User: The target is the glycine cleavage system H protein from Saccharomycetales: MFSSIAKSSTILSRSSFRLFLRAQSTNALTKTQLPFAYSPTGPASIKYTTQHEWLATHSDKTTFLGITKYAADALGDATYIELPEIDTEVEAGDSISSVESVKSASEIYFPIKGTVVEVNENLIENPQLINIDPMGSGWIAKIKIDDEKDLVSKDLLELEQYENYLKNHTEE

The starting design is a 66-residue minibinder: QKEELSEKEYKKYFNRREKFADRYGPEKALKLAERLLKEGVVPYLAKVYKDFIKKVKKKLKKEKKQ

Co-folded model of the target and the binder:
Amino acid sequence: MFSSIAKSSTILSRSSFRLFLRAQSTNALTKTQLPFAYSPTGPASIKYTTQHEWLATHSDKTTFLGITKYAADALGDATYIELPEIDTEVEAGDSISSVESVKSASEIYFPIKGTVVEVNENLIENPQLINIDPMGSGWIAKIKIDDEKDLVSKDLLELEQYENYLKNHTEE
Amino acid sequence: QKEELSEKEYKKYFNRREKFADRYGPEKALKLAERLLKEGVVPYLAKVYKDFIKKVKKKLKKEKKQ
Repeated sequence: MFSSIAKSSTILSRSSFRLFLRAQSTNALTKTQLPFAYSPTGPASIKYTTQHEWLATHSDKTTFLGITKYAADALGDATYIELPEIDTEVEAGDSISSVESVKSASEIYFPIKGTVVEVNENLIENPQLINIDPMGSGWIAKIKIDDEKDLVSKDLLELEQYENYLKNHTEE
Repeated sequence: QKEELSEKEYKKYFNRREKFADRYGPEKALKLAERLLKEGVVPYLAKVYKDFIKKVKKKLKKEKKQ
């Protein structure tokens, strides 16, 4: 057995760390959140829409759907969500859910074809999970997509592209 | 500035409330709808909530008599 005694330089600049953290996105899906951890290797695809939905698609074509942190903040405290029925067939661009706060009601869209296979029942009693953990326990529906090739679209953004979209469509 | 729902939109929102009641039970649907109306809803949904509450109350009152 080989024991490697390796010493690495771990000096982190506090000035650089402060600037980096200020720019860090909260719209990212992390490895400990259910929509990532659903499969052993995580999702094969993570996409975003300009309507502020996120899609995490696994190799079995199961796609978790939710809204971004940005969208959840803009909505305000969620008070009610309509969840889709299991086995509903979804066409590209369909509204599959709606969420209400005291200030607004918003439709939640799905950008590609699929079938609803599961919904997050926890949101019925605890809609605030949408605000607290929009990328994790605030997931809305699992949709089995018809064709992974539909994920290759100019209208579906990677995280970096989505963050750039937000910069170009929000005040600084 | 939405002031009122079209007939199609009204039916859509009302049916969503009925589907909730079918799925989770009329008593739970009533309790939730009454709470939300009291706390506040967007103005154009207020009639949907009021009409739904009235309908469910009538249904539950009937069931108690039987």

Where does it sit?

Model: It lies across an acidic patch of the target, with E82, E100, E107 and E121 around the aromatic Y80. Binder helix 1 supplies arginines and aromatic rings, helix 2 lays leucines against Y80, and a loop and helix 3 reach toward target S104 and E100. All structures and binding outcomes here are computed, not measured. Each mutant is compared with its parent, the best design so far.

User: Does F20H bind more tightly or more loosely than the starting design?

Model: More tightly, by prediction, so it becomes the parent. F20, in helix 1, rests against target Y80 and I124. Histidine keeps that packing and adds a hydrogen bond to Y80, which phenylalanine's nonpolar ring cannot make. That bond probably explains the gain.

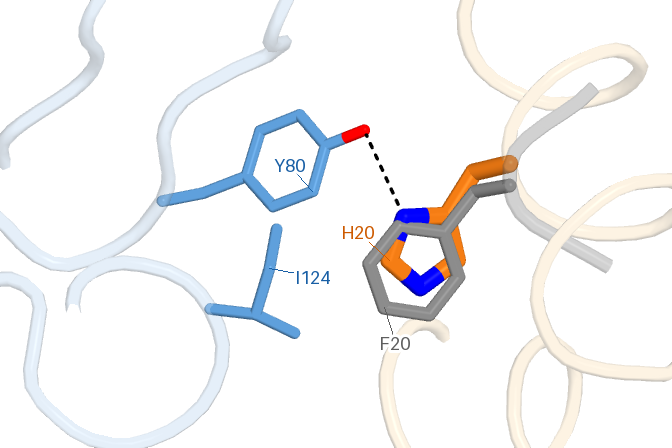
F20H beside target Y80 and I124, with the old side chain gray, the new one orange and target residues blue. Only one of the repeated predictions is pictured each time, with dashes for its possible hydrogen bonds; the text goes by what most predictions agree on, which may be fewer bonds.

User: Does the Y13Q, N15K, R17Y mutant lose affinity?

Model: Yes, the predicted loss is large, and no reliable pose emerges. In the parent's helix 1, R17 lies against target Y80, Y13 skims E100, A105 and E107, and N15 makes no lasting contact. The blame cannot be assigned to any one mutation.

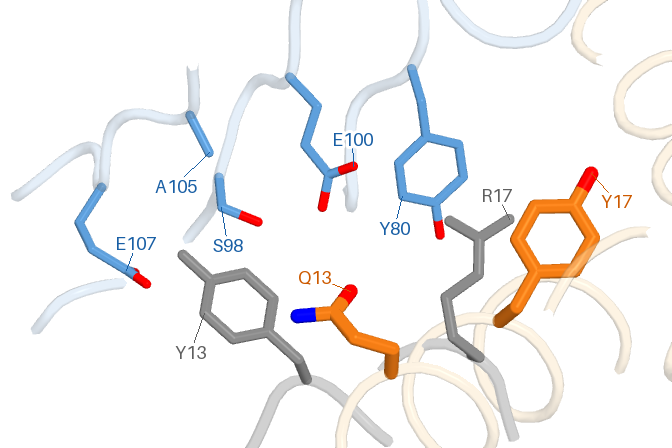
Y13Q and R17Y with target Y80, S98, E100, A105 and E107.

User: Do A33F and L60V damage the interface?

Model: No, predicted binding benefits greatly, and both are carried forward. In helix 2, A33 has no stable target contact, whereas phenylalanine reaches Y80. Position 60, in helix 3, stays off the interface. The added aromatic packing is the likelier cause, though it is not tested alone.

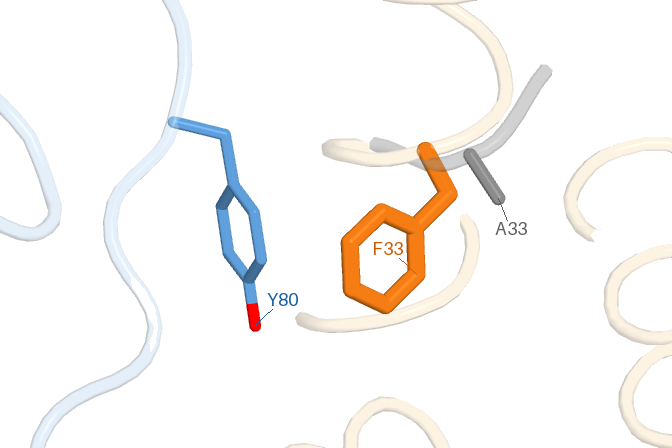
A33F beside target Y80.

User: With R16W and R17I, would the binder hold on more firmly?

Model: No, far less firmly in the prediction, which cannot place the binder with confidence. R16 forms salt bridges with target E82 and E107 and a hydrogen bond with S98, while R17 pairs with E100. Putting hydrophobic groups in their place plausibly leaves those carboxylates without partners.

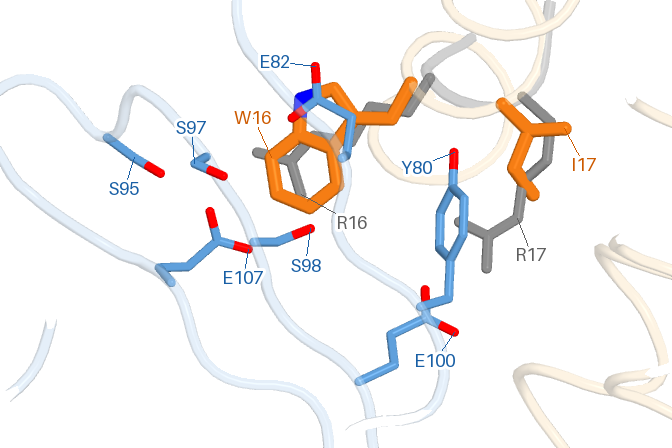
R16W and R17I laid onto the parent's pose, with target Y80, E82, S98, E100 and E107.

User: True or false: the Q1E, E34I, K50Y mutant and the parent bind about equally.

Model: False; the mutant is predicted to bind worse. Q1, at the binder's tip, grazes target K103, and glutamate does not. Positions 34 and 50, in helices 2 and 3, are off the interface before and after. The contacts do not explain this loss.

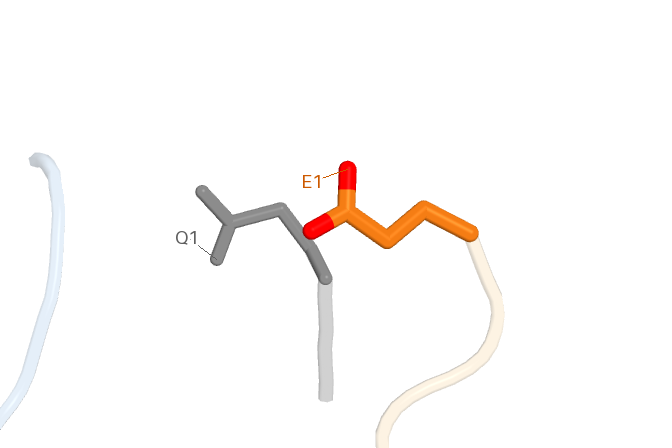
Q1E, with the old binder laid onto the new pose and no target residue near enough to draw.

User: How do Q1H, K19Q and Y24L affect the favourability of binding?

Model: Its computed value drops sharply. Y24, in helix 1, hydrogen-bonds to target E121 and leans on E121 and I124; leucine keeps only the I124 contact. Position 1 loses its brush with K103, and position 19 still grazes E85. Elsewhere, binder H20 loses its bond to Y80, L32 its packing there, and Y44 its bond to the target's A105 backbone. Losing the Y24 hydroxyl may loosen the whole fit.

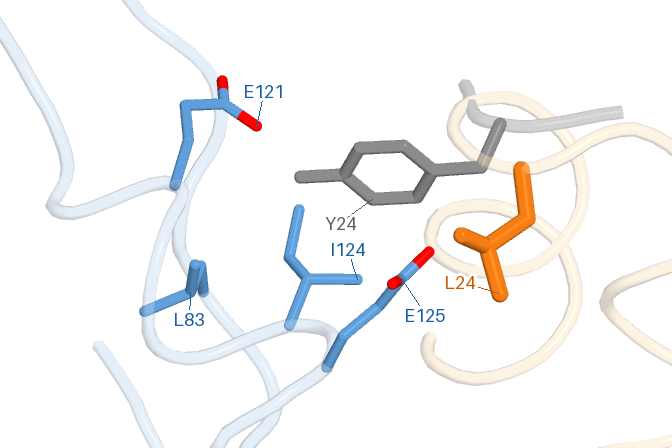
Y24L with target L83, E121, I124 and E125.

User: Does F33N with L36W bind more tightly or more loosely?

Model: Much more loosely, the prediction says, with no dependable pose. Both parent residues press against target Y80 from helix 2. Asparagine gives up a broad nonpolar surface and tryptophan may crowd the site, so either could be responsible.

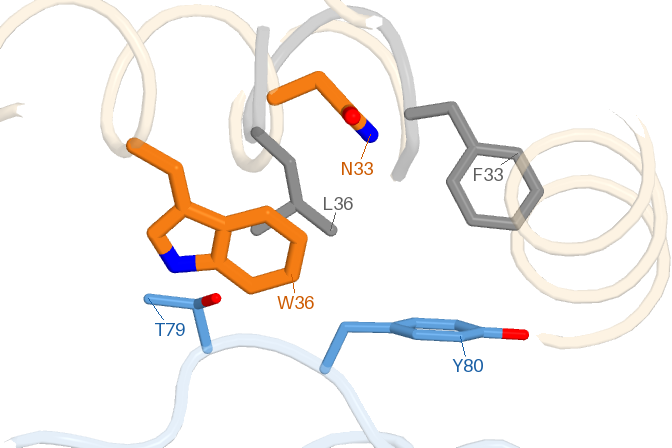
L36W and F33N with target T79 and Y80.

User: Does the Y13F, R17Y, V42A mutant lose affinity?

Model: No, it gains predicted affinity and becomes the parent. F13 settles against target A105, which Y13 only skims. Y17 keeps the Y80 contact and trades arginine's salt bridge with E100 for packing and a hydrogen bond. In the binder's loop, A42 gives up valine's K103 contact, keeps S104 and forms a backbone-to-backbone hydrogen bond with V102, perhaps because a smaller residue lets the chains approach. Binder Y44 also gains packing with S104. No mutation earns sole credit, but R17Y, present in an earlier losing mutant, is tolerated in this company.

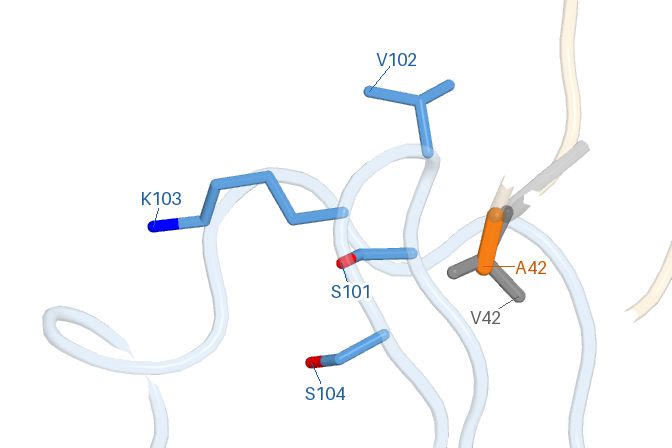
V42A with target S101, V102, K103 and S104.

User: Does L32G damage the interface?

Model: Yes, modelled binding suffers. L32 covers part of target Y80, and glycine has no side chain to do so; it may also weaken helix 2. New links from binder R23 to the L83 backbone and from binder K28 to E125 apparently do not compensate.

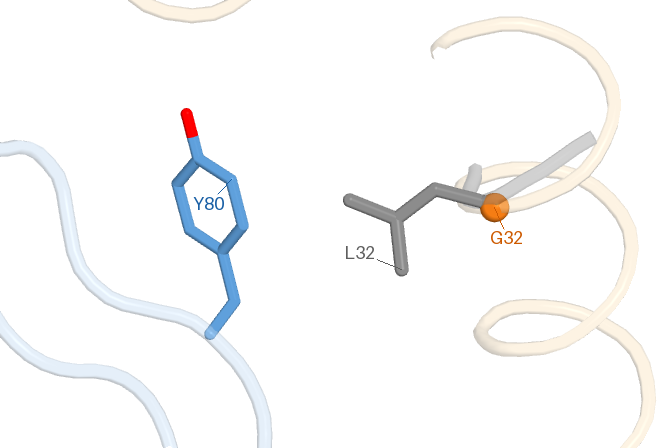
L32G beside target Y80.

User: Would A42G give a firmer hold?

Model: No, the predicted hold is far weaker and the pose uncertain. Alanine touches target S104 while its backbone bonds to V102. Glycine could make that bond too, so the missing methyl group or a floppier loop is the likelier problem.

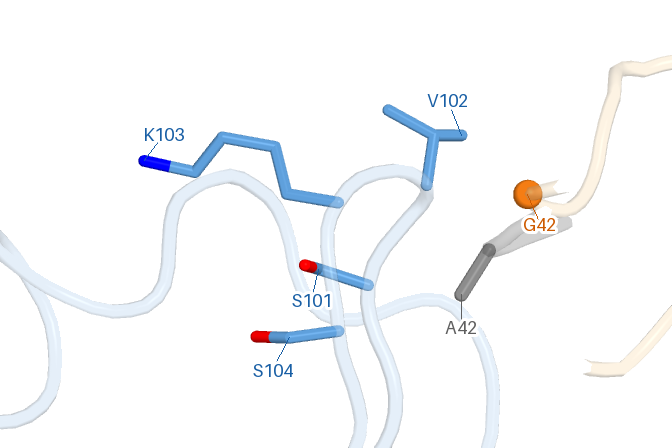
A42G laid onto the parent's pose, with target S101, V102, K103 and S104.

User: True or false: K19R with Y44F binds about as well as the parent.

Model: True, as computed, so the parent stays. K19, in helix 1, grazes target E85, while arginine forms a salt bridge with E82. In helix 3, F44 still meets S104 but lacks the hydroxyl that bonds to the A105 backbone. Binder A42 loses its S104 contact, and R23 gains a bond to the L83 backbone. The changes may cancel, or each may matter little.

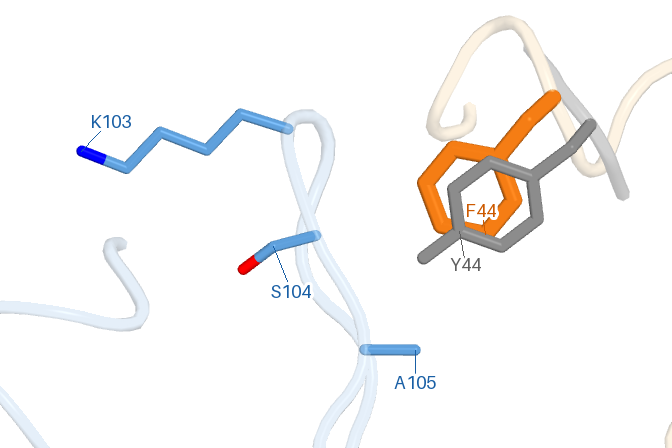
Y44F with target K103, S104 and A105.

User: What do R23I, L36H and L45Q do to the favourability of binding?

Model: It is predicted to fall steeply, and the binder shifts. R23 bonds to the target's P84 backbone and pairs with E121; isoleucine merely rests against E85. H36 hardly reaches T79 and Y80, where leucine sits snugly. Q45 replaces packing against E100 with hydrogen bonds to T79 and E100. Binder K2 and F13 find new contacts, but R16 loses its bridge to E107, H20 its packing with Y80 and Y24 its bond to E121. The new contacts seem a poor exchange.

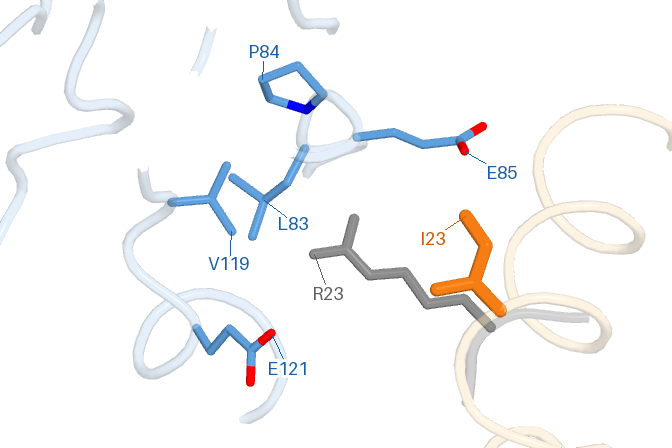
R23I with target L83, P84, E85, V119 and E121.

User: Is the K11E, P26S mutant tighter or looser?

Model: Neither; it is predicted to bind about as well, and is not kept. These positions, in helices 1 and 2, have no persistent target contact in either design, which probably explains why even a charge reversal passes unnoticed.

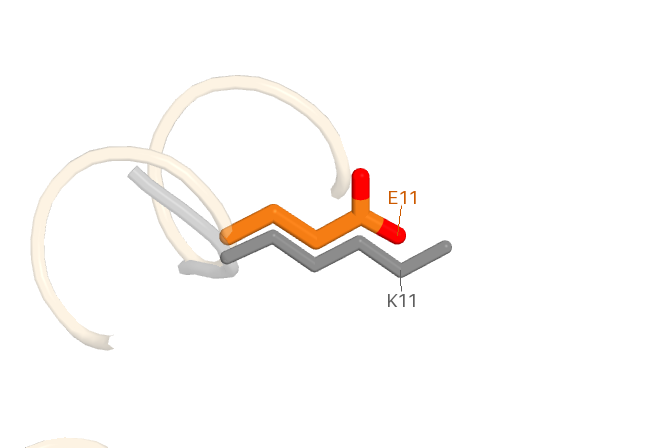
K11E, with no target residue near enough to draw.

User: Do Y17M and Y24N cost affinity?

Model: Yes, a great deal in the prediction, and no trustworthy pose remains. Each tyrosine combines ring packing with a hydrogen bond to a target glutamate, Y17 to E100 and Y24 to E121. Methionine cannot donate that bond and asparagine is much shorter, though their separate costs are unknown.

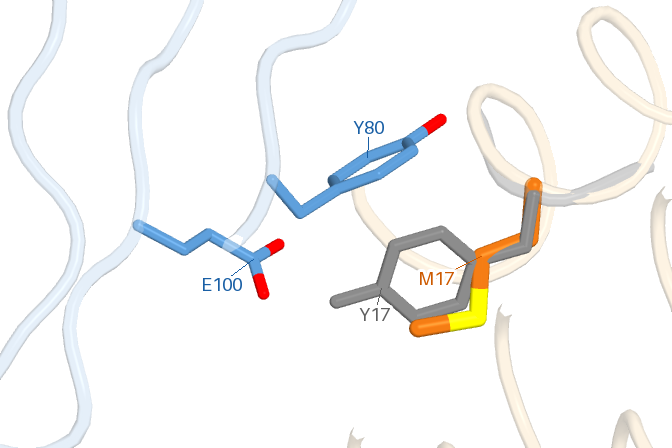
Y17M laid onto the parent's pose, with target Y80 and E100.

User: Do K19R, E39N and V56L harm the interface?

Model: No, predicted binding holds about level, and the parent is retained. R19 again bridges to target E82. N39, in helix 2, brushes V102, where glutamate has no regular contact, and position 56 in helix 3 stays clear of the target.

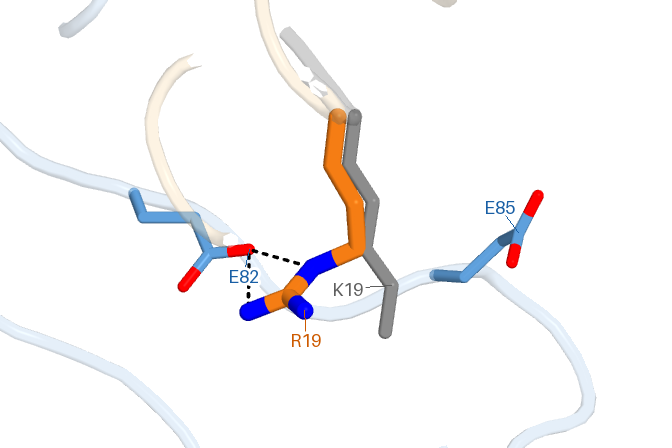
K19R with target E82 and E85.

User: With only K11E and K19R, would the grip be firmer?

Model: No, about as firm by prediction, so neither is adopted. Position 11 stays off the interface, R19 pairs with target E82, and binder R23 adds a bond to the L83 backbone. The extra salt bridge brings no clear gain in any of these mutants, perhaps because binder R16 already serves E82.

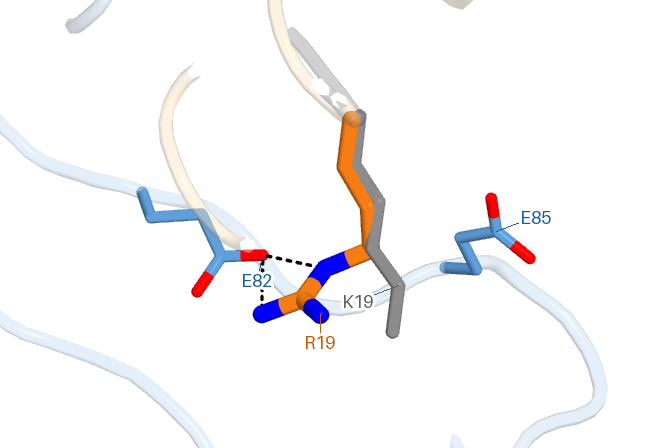
K19R beside target E82 and E85.

User: True or false: the K28H, A42G mutant matches the parent.

Model: False; predicted binding is far worse, without a credible pose. K28, in helix 2, has no consistent target contact in the parent, whereas A42 meets V102 and S104. A42G alone causes a similar collapse, so it is enough to account for this one.

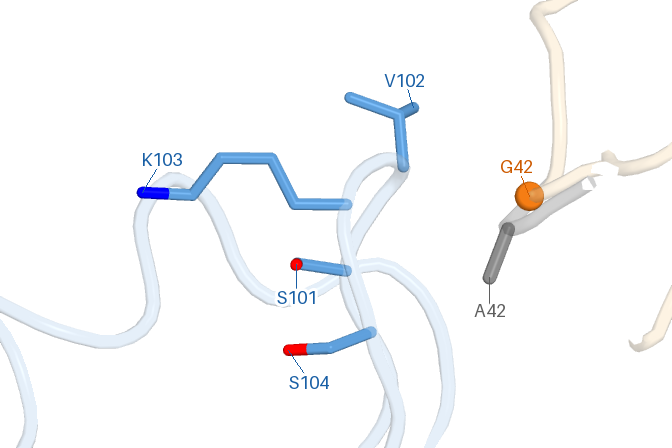
A42G laid onto the parent's pose, near target S101, V102, K103 and S104.

User: How does L45M affect the favourability of binding?

Model: It goes down in the prediction. L45, in helix 3, sits against target E100, while methionine touches A105 instead. Branched leucine probably fits along the glutamate's side chain better than the flexible methionine does.

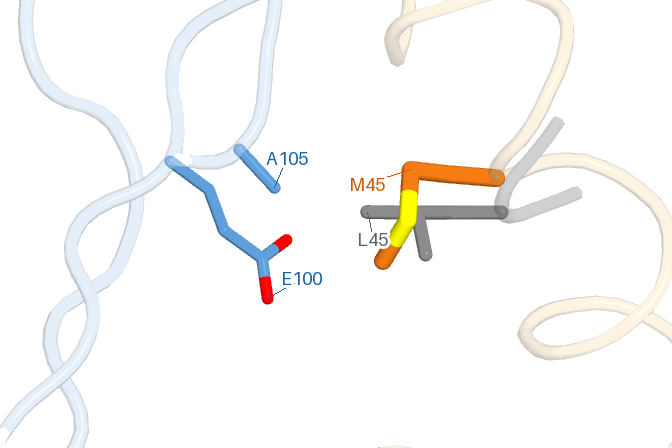
L45M with target E100 and A105.

User: Does R23N with Y24L bind more tightly or more loosely?

Model: Far more loosely, as modelled. The parent's R23 and Y24 both engage target E121, and also reach P84 and I124 respectively. Neither shorter replacement keeps a lasting contact, and binder L32 comes away from Y80. This end of helix 1 appears to lose its anchor.

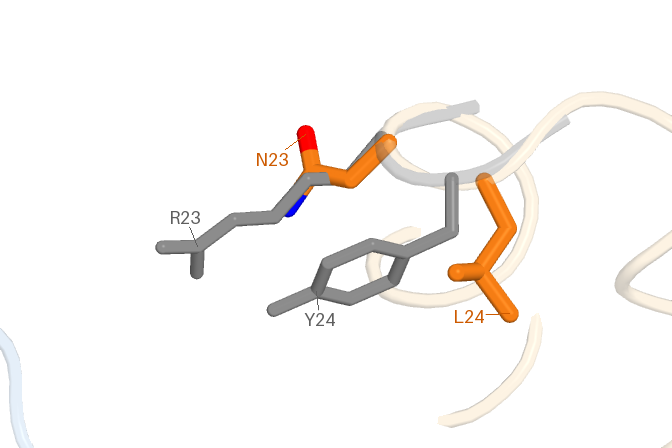
R23N and Y24L, with the old binder laid onto the new pose and no target residue near enough to draw.

User: Which design comes out best overall?

Model: The one carrying Y13F, R17Y, F20H, A33F, V42A and L60V: QKEELSEKEYKKFFNRYEKHADRYGPEKALKLFERLLKEGVAPYLAKVYKDFIKKVKKKVKKEKKQ

It is predicted to bind far better than the starting design, with a confidently modelled interface.

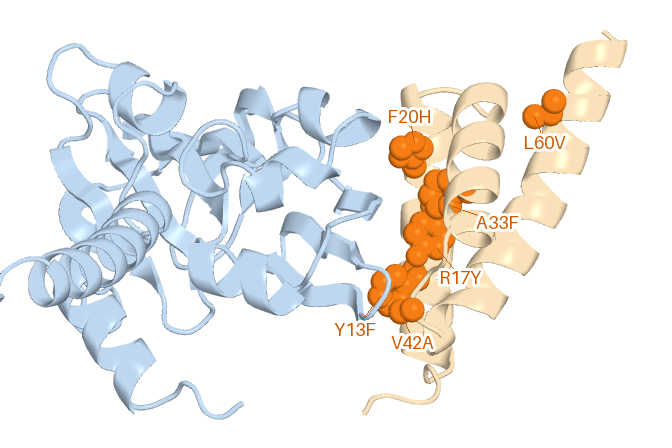
The final complex, with the target pale blue, the binder pale orange and side chains that differ from the start as orange spheres.

User: What does this target want from a binder?

Model: The predictions favor enclosing target Y80 with rings and leucines: binder Y17, H20, L32, F33 and L36, with histidine adding a hydrogen bond.

For the target's glutamates, they favor long side chains that donate hydrogen bonds. Binder R16 serves E82 and E107, with K12 also at E107; R23 and Y24 serve E121; and Y17 and Y49 serve E100, with L45 alongside. Near target V102 to A105, the preferred design has alanine at binder position 42 and aromatic rings at 13 and 44.

They disfavor glycine at 32 or 42 and methionine at 45, each tested alone. Combined mutations also argue against stripping the polar groups from positions 16, 17, 23 and 24, or putting polar residues at 33 and 36. An extra salt bridge from position 19 offers no clear predicted benefit.